Designing a nanobody against a Roseofilum nucleotidyltransferase

Our target is a nucleotidyltransferase from Roseofilum, or possibly one domain of it. The site is largely helical, mixing hydrophobic target residues such as F49, M53 and F57 with the acidic D54, E60 and D61, and R66 lies in a nearby loop.

Target sequence: MSSILAHRETIKTYGVRSFGVFGSFQRGEADDESDVDVFVVFEPEQKTFRNFMDLCFFLEDLFGRRINLVTPESLSPHFGNQILQEVEYVCLT

Starting nanobody: EVQLVESGGGLVQAGESLRLSCAASGSSISRYNAGWYRQPPGKQREGVAAIYRSGNINYAESVKGRFAISKANAKNTVYLQMNSLRPEDTAVYYCKVSWLGDEYWGQGTQVTVSS

Co-folded model of the target and the binder:
């Protein structure tokens, strides 16, 4: 979480409105093989594959591991509420 | 620093295949995330495919199932295999590598797909 806060200006350059962490990283249960699960809301006019891939490039550099990036549009009807309740958001302002 | 040279573009018929190469010099590509981008005529440059340092891969929906990105560390080269090409794939294709906020781009290679 502190690494994300230190780079919040960079994260905003990819058109990110909201950024949060969930899953094993949020719960403190991550091991060396755990993906980093992130929840991202892009500004509507900035929601492009280019911004998505460029953000993933940055996050893989930052965490040194695979990023599982979830957006509101990719949420399952069955698991979406669980993810939303679990997400620990980062203040980008 | 890192220099990238794209090759393998050209004029092909719809349904044919091309393989683009992005040869790197100055540093090993194993250290970098790599991506292919393209700029269609009269449009902004868009993302096509990414291969990350982790080995994870993403594709734009419009090319998924038809294009394959790969990285040959021994040849210091990133590839884009483009199958089942369509006229809308016509663009200048650019290779990018990035690490810790630094990024390097190739000069681009033209791909033209005629019907």
């Amino acid at each position: 979480m502190s690494s994300i806060l230190a780079h919040r200006e960079t994260i905003k350059t990819y058109g990110v409105r909201s950024f949060g962490v969930f899953g094993s990283f949020q719960r403190g249960e991550a091991d060396d093989e755990s993906d980093v699960d992130v929840f991202v809301v892009f500004e509507p006019e900035q929601k492009t594959f280019r911004n998505f891939m460029d953000l993933c490039f940055f996050l893989e550099d930052l965490f040194g591991r695979r990023i599982n990036l979830v957006t509101p549009e990719s949420l399952s009807p069955h698991f979406g509420n669980q993810i939303l309740q679990e997400v620990e958001y980062v203040c980008l302002t | 620093e890192v220099q990238l040279v794209e090759s393998g573009g050209g004029l092909v018929q719809a349904g044919e295949s091309l393989r683009l190469s992005c040869a790197a010099s100055g540093s090993s590509i194993s250290r970098y995330n790599a991506g292919w981008y393209r700029q269609p005529p009269g449009k902004q440059r868009e993302g096509v495919a990414a291969i990350y340092r982790s080995g994870n891969i993403n594709y734009a929906e419009s090319v998924k199932g038809r294009f394959a990105i790969s990285k040959a560390n021994a040849k210091n080269t990133v590839y884009l295999q483009m199958n089942s090409l369509r006229p809308e794939d016509t663009a200048v294709y650019y290779c990018k590598v990035s690490w810790l906020g630094d990024e390097y781009w190739g000069q681009g290679t033209q791909v033209t797909v005629s019907s």

All structures and binding effects here are computed, not measured. Residues are numbered sequentially along each chain, without an antibody scheme. Each candidate changes the binder of the incumbent, our best design so far, and is compared with it.

1. We begin with A34F in CDR1 and Y52G in CDR2. The predicted effect is neutral, so the starting design stays. Glycine gives up the tyrosine's packing against target C56, F57 and E60, while position 34 remains marginal. The pose shifts, and new contacts with target F49 and E60 may offset the losses, which include framework hydrogen bonds to target R50 and D54.

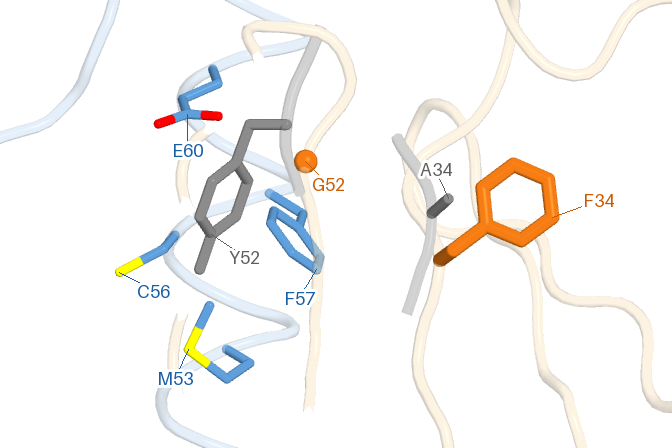
Y52G and A34F near target M53, C56, F57 and E60, with old side chains gray, new ones orange and target residues blue. Dashes in these pictures mark polar contacts in a single prediction; the text follows the consensus of the predictions, so the two can differ.

2. Next come N33V in CDR1 and Y59V in CDR2, with a strongly negative predicted effect. No reliable pose emerges. Binder N33 hydrogen-bonds to target D61 and the backbone of F57, which a valine side chain cannot do. That is a plausible cause, though the change to Y59, which only grazes target F49, may contribute.

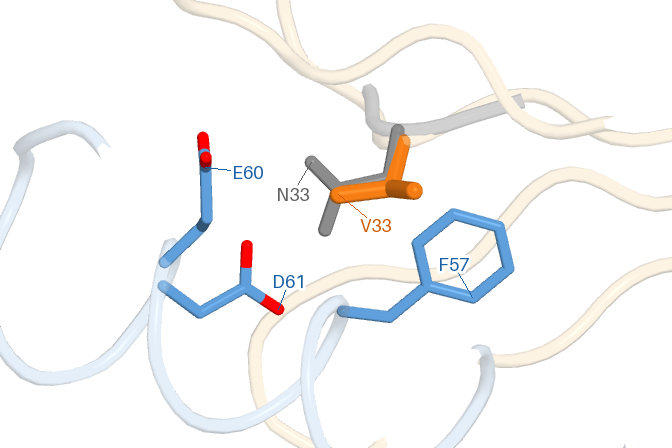
N33V, overlaid on the incumbent's pose, with target F57, E60 and D61.

3. For R53K and N56R, both in CDR2, the predicted effect is positive, and this becomes the incumbent. Binder R53 hardly reached target E60, whereas lysine forms a salt bridge with target D61. Binder R56 keeps the asparagine's contact with target R66, despite their like charges, and adds a hydrogen bond to the backbone of target I67. Either gain could matter.

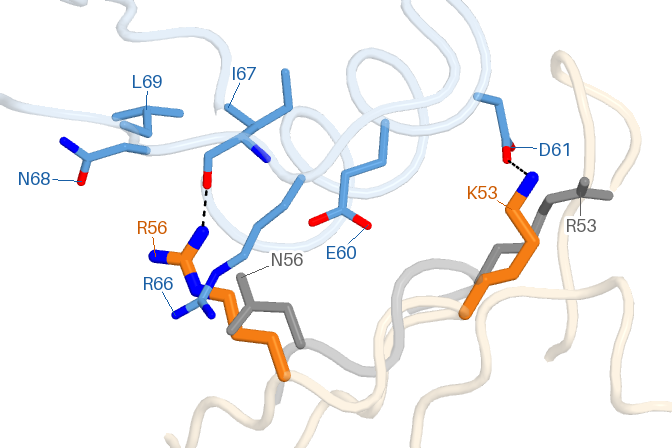
N56R and R53K with target E60, D61, R66 and I67.

4. A50P in CDR2 and L100I in CDR3 have a strongly negative predicted effect. The complex becomes uncertain. Binder A50 lies against target M53 and F57, and L100 meets target D61 through packing and a backbone hydrogen bond. Proline may distort its strand, or isoleucine's branching may disturb the loop.

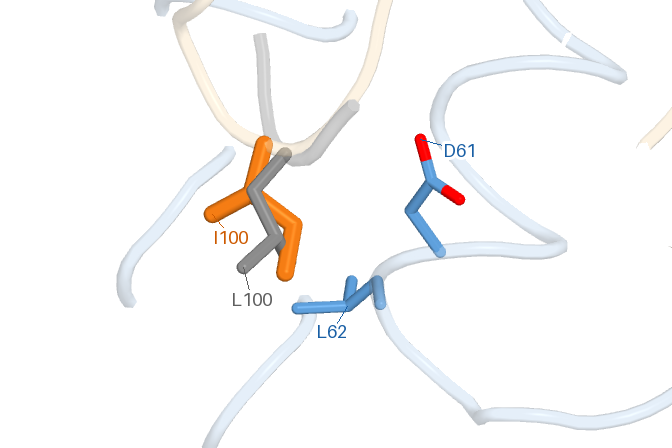
L100I, overlaid on the incumbent's pose, with target D61 and L62.

5. With R56K and Y59F in CDR2, the predicted effect is neutral, and the incumbent stands. Lysine preserves the contact with target R66 and the hydrogen bond to the I67 backbone, so either long basic side chain seems to serve. Phenylalanine brushes target F49 just as tyrosine did.

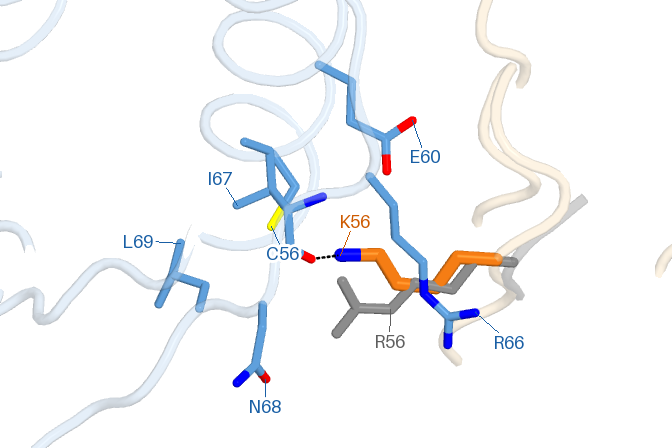
R56K with target E60, R66 and I67.

6. Now take Y52H and Y59I in CDR2. The predicted effect is strongly negative, with no dependable pose. Histidine is smaller and more polar than tyrosine, and may sit poorly against target C56, F57 and E60. Yet the candidate with glycine there held level, so lost packing alone is an incomplete explanation, and removing the ring at binder position 59 may also count.

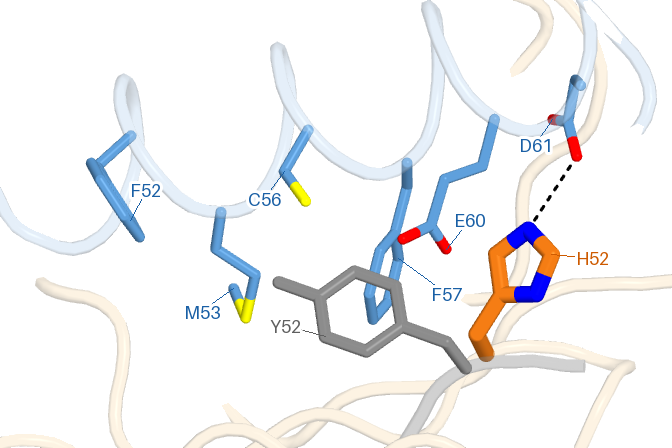
Y52H with target C56, F57 and E60.

7. K53S in CDR2 comes with G101D in CDR3, and the predicted effect is negative. Serine loses the salt bridge to target D61. Aspartate only skims target T10 and F58, much as glycine skimmed F58. Both changes make the binder more negative, which probably suits this acidic helix poorly.

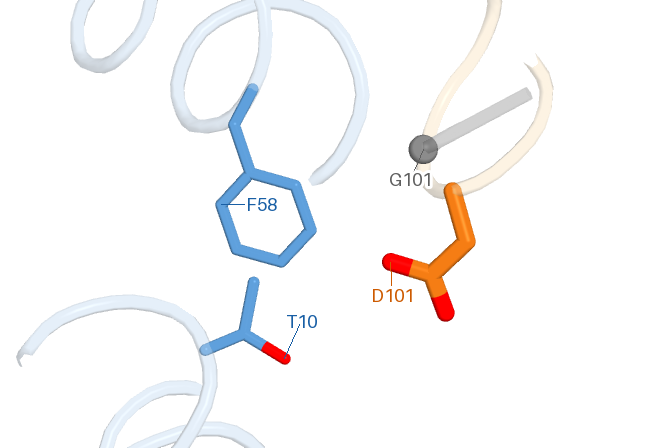
G101D with target T10 and F58.

8. The predicted effect of Y59L in CDR2 with S98H in CDR3 is negative. Where serine made little contact, histidine rests against target F57 and hydrogen-bonds to D61, while position 59 stays peripheral. These contacts do not explain the decline. Still, every candidate without an aromatic at binder position 59 has fallen back, hinting at a structural role.

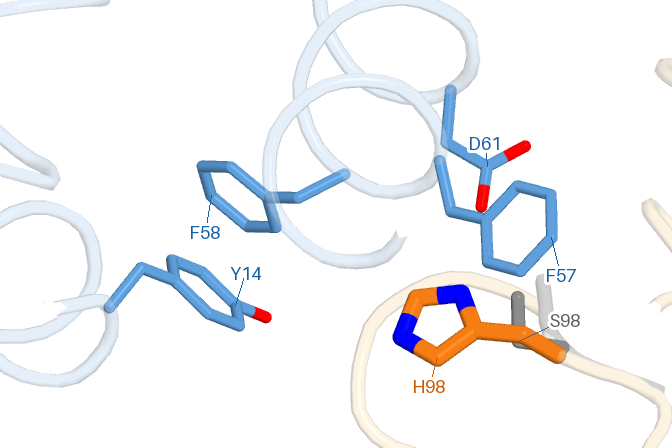
S98H with target F57, F58 and D61.

9. Pairing I51V with Y52H in CDR2 gives a strongly negative predicted effect. The binder cannot be placed with confidence. Its I51 scarcely meets target F57, whereas Y52 lies directly against it. Histidine has now accompanied this outcome with different partners, which makes it the likelier culprit.

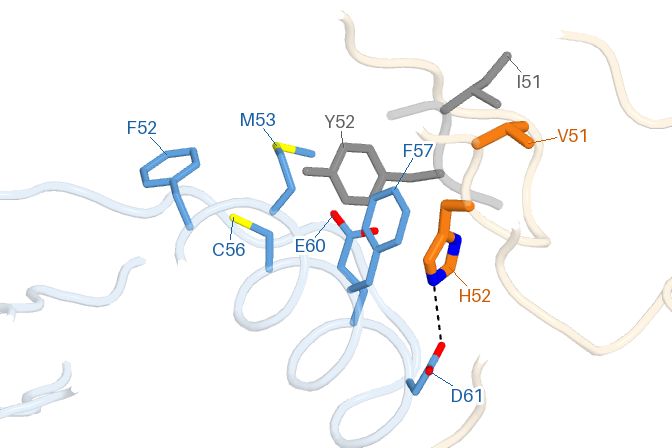
Y52H and I51V with target M53, C56, F57 and E60.

10. For A50F and K53W in CDR2, the predicted effect is strongly negative, and the docking is unresolved. Alanine already reaches target M53 and F57, so there may be no room for a ring. Tryptophan also removes the charge that paired with target D61.

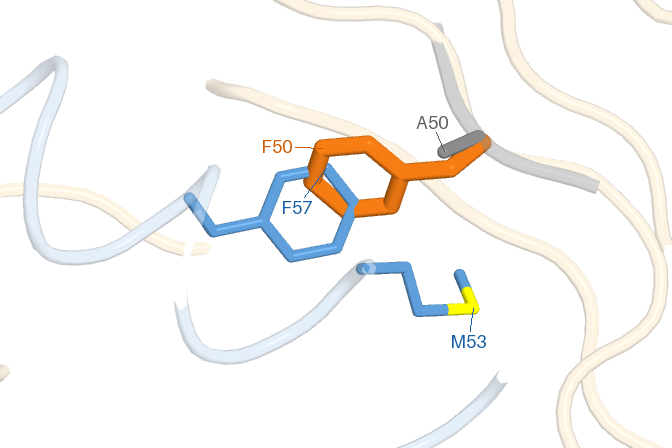
A50F, overlaid on the incumbent's pose, with target M53 and F57.

11. S98T and G101W change CDR3, with a strongly negative predicted effect. No trustworthy complex results. Binder S98 only grazed target F57 and D61, and G101 grazed F58, so little contact was there to lose. Added bulk, especially tryptophan's, may crowd the interface or reshape the loop.

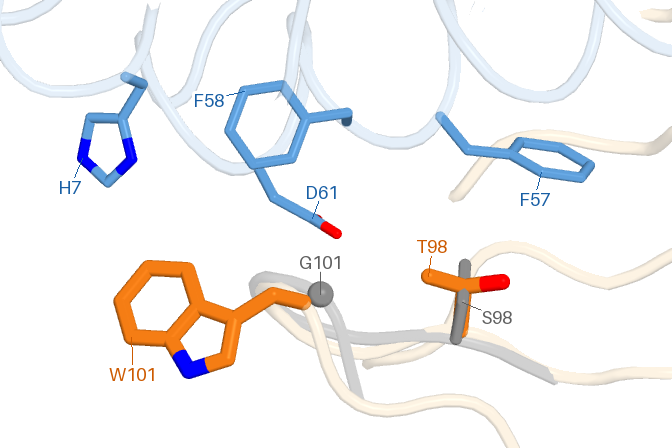
G101W and S98T, overlaid on the incumbent's pose, with target F57, F58 and D61.

12. Here are A34S in CDR1 and Y52E in CDR2. Their predicted effect is strongly negative, and the pose is in doubt. Binder A34 is marginal to the interface, but glutamate would bring a negative charge beside target E60 and the hydrophobic F57. Repulsion and the cost of burying that charge are likely explanations.

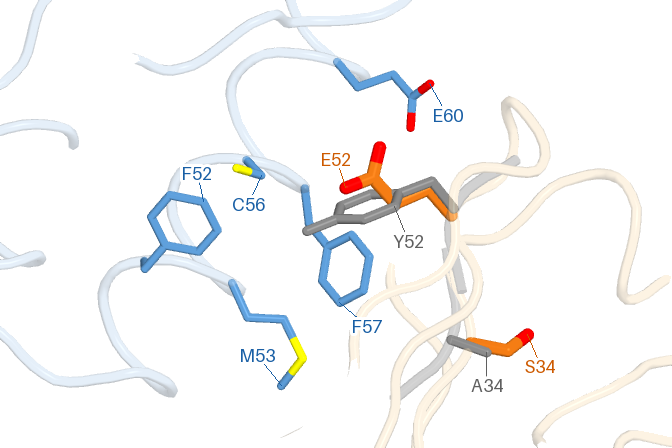
Y52E and A34S with target C56, F57 and E60.

13. G35R in CDR1 and I51S in CDR2 yield a strongly negative predicted effect. We get no credible placement. Both original residues lightly touch target F57, and G35 also borders target M53. Arginine may not fit there, and serine may weaken the nanobody's hydrophobic core.

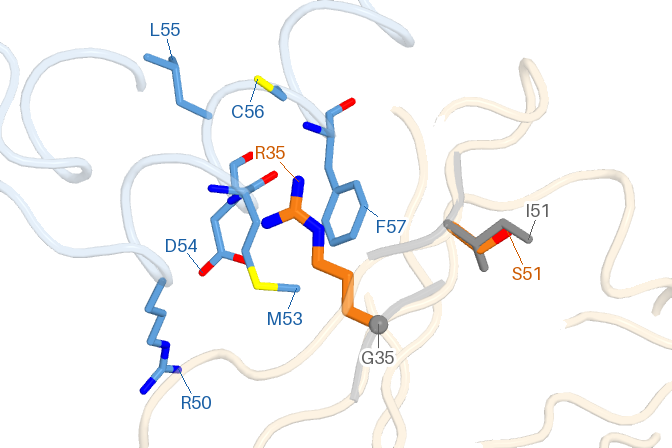
G35R and I51S, overlaid on the incumbent's pose, with target M53, D54 and F57.

14. With R31Y in CDR1 and Y52F in CDR2, the predicted effect is positive, and we carry both forward. Position 31 has no lasting target contact before or after. Phenylalanine keeps the packing against target C56, F57 and E60, so the hydroxyl seems dispensable. Elsewhere, binder L100 gains target L62 while some other packing is lost, leaving the source of the improvement unclear.

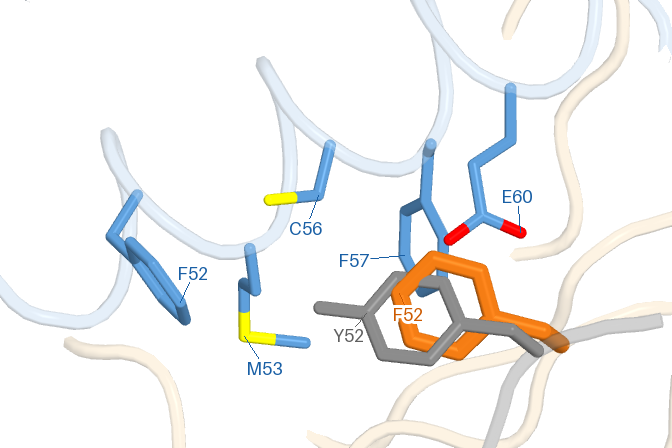
Y52F with target C56, F57 and E60.

15. We turn to W99Y and G101T in CDR3. The predicted effect is positive, giving a new incumbent. Tyrosine settles against target D61, which tryptophan by now only brushed. Threonine makes fuller contact with target F58 than glycine did, and binder L100 now reaches F58 too. The loop seems to fit more closely, though neither change can take sole credit.

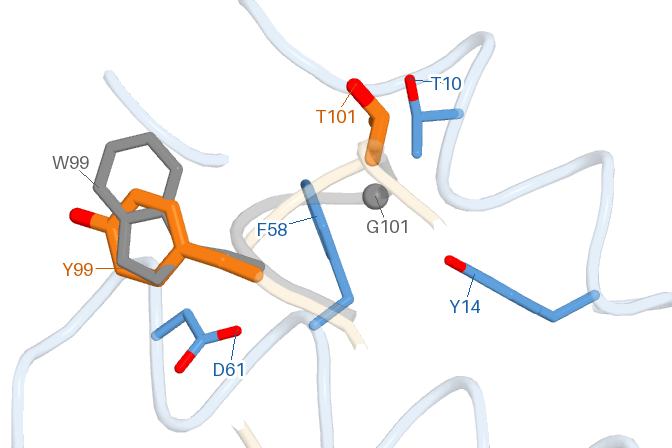
G101T and W99Y with target Y14, F58 and D61.

16. A34D in CDR1 and R56A in CDR2 have a negative predicted effect, so the incumbent stays. By this stage, binder R56 forms a salt bridge with target E60 and lies along R66. Alanine loses the bridge and most of that contact. Aspartate remains marginal at target F57, but its charge may unsettle the nanobody's fold.

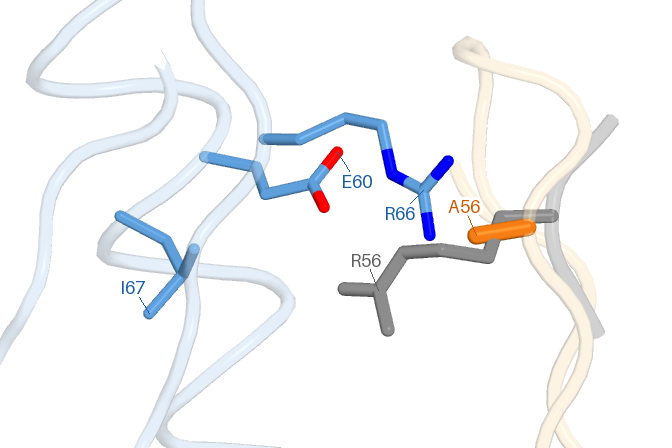
R56A with target E60, R66 and I67.

The best design overall is candidate 15, carrying R31Y, Y52F, R53K, N56R, W99Y and G101T. Its modelled interface is confident, and the predicted effect relative to the start is strongly positive.

Final nanobody: EVQLVESGGGLVQAGESLRLSCAASGSSISYYNAGWYRQPPGKQREGVAAIFKSGRINYAESVKGRFAISKANAKNTVYLQMNSLRPEDTAVYYCKVSYLTDEYWGQGTQVTVSS

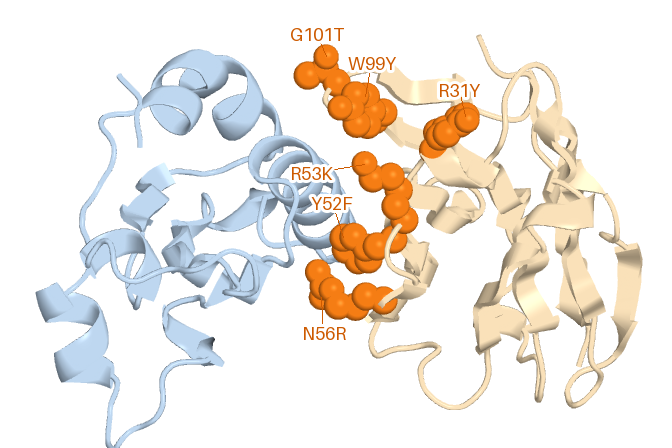
The final complex, with the target pale blue, the binder pale orange and side chains that differ from the start as orange spheres.

So what does this target want? Bearing in mind that changes came in pairs, the predictions favor covering target M53 and F57 with a small residue at binder position 50 and a hydrophobic ring at 52. They favor positive charges along the acidic helix: binder K53 for target D61, a long basic side chain at 56 near target E60, and binder K96 for target D54. Binder N33 and the framework's Y37 and R45 supply hydrogen bonds, while its N58 and A60 cover target F49. In CDR3, the favored Y99, L100 and T101 together fit against target F58, D61 and L62.

The predictions argue against histidine or glutamate at binder position 52, bulk at 35 or 50, and aspartate or tryptophan at 101. They also favor keeping an aromatic at 59, even though it hardly meets the target.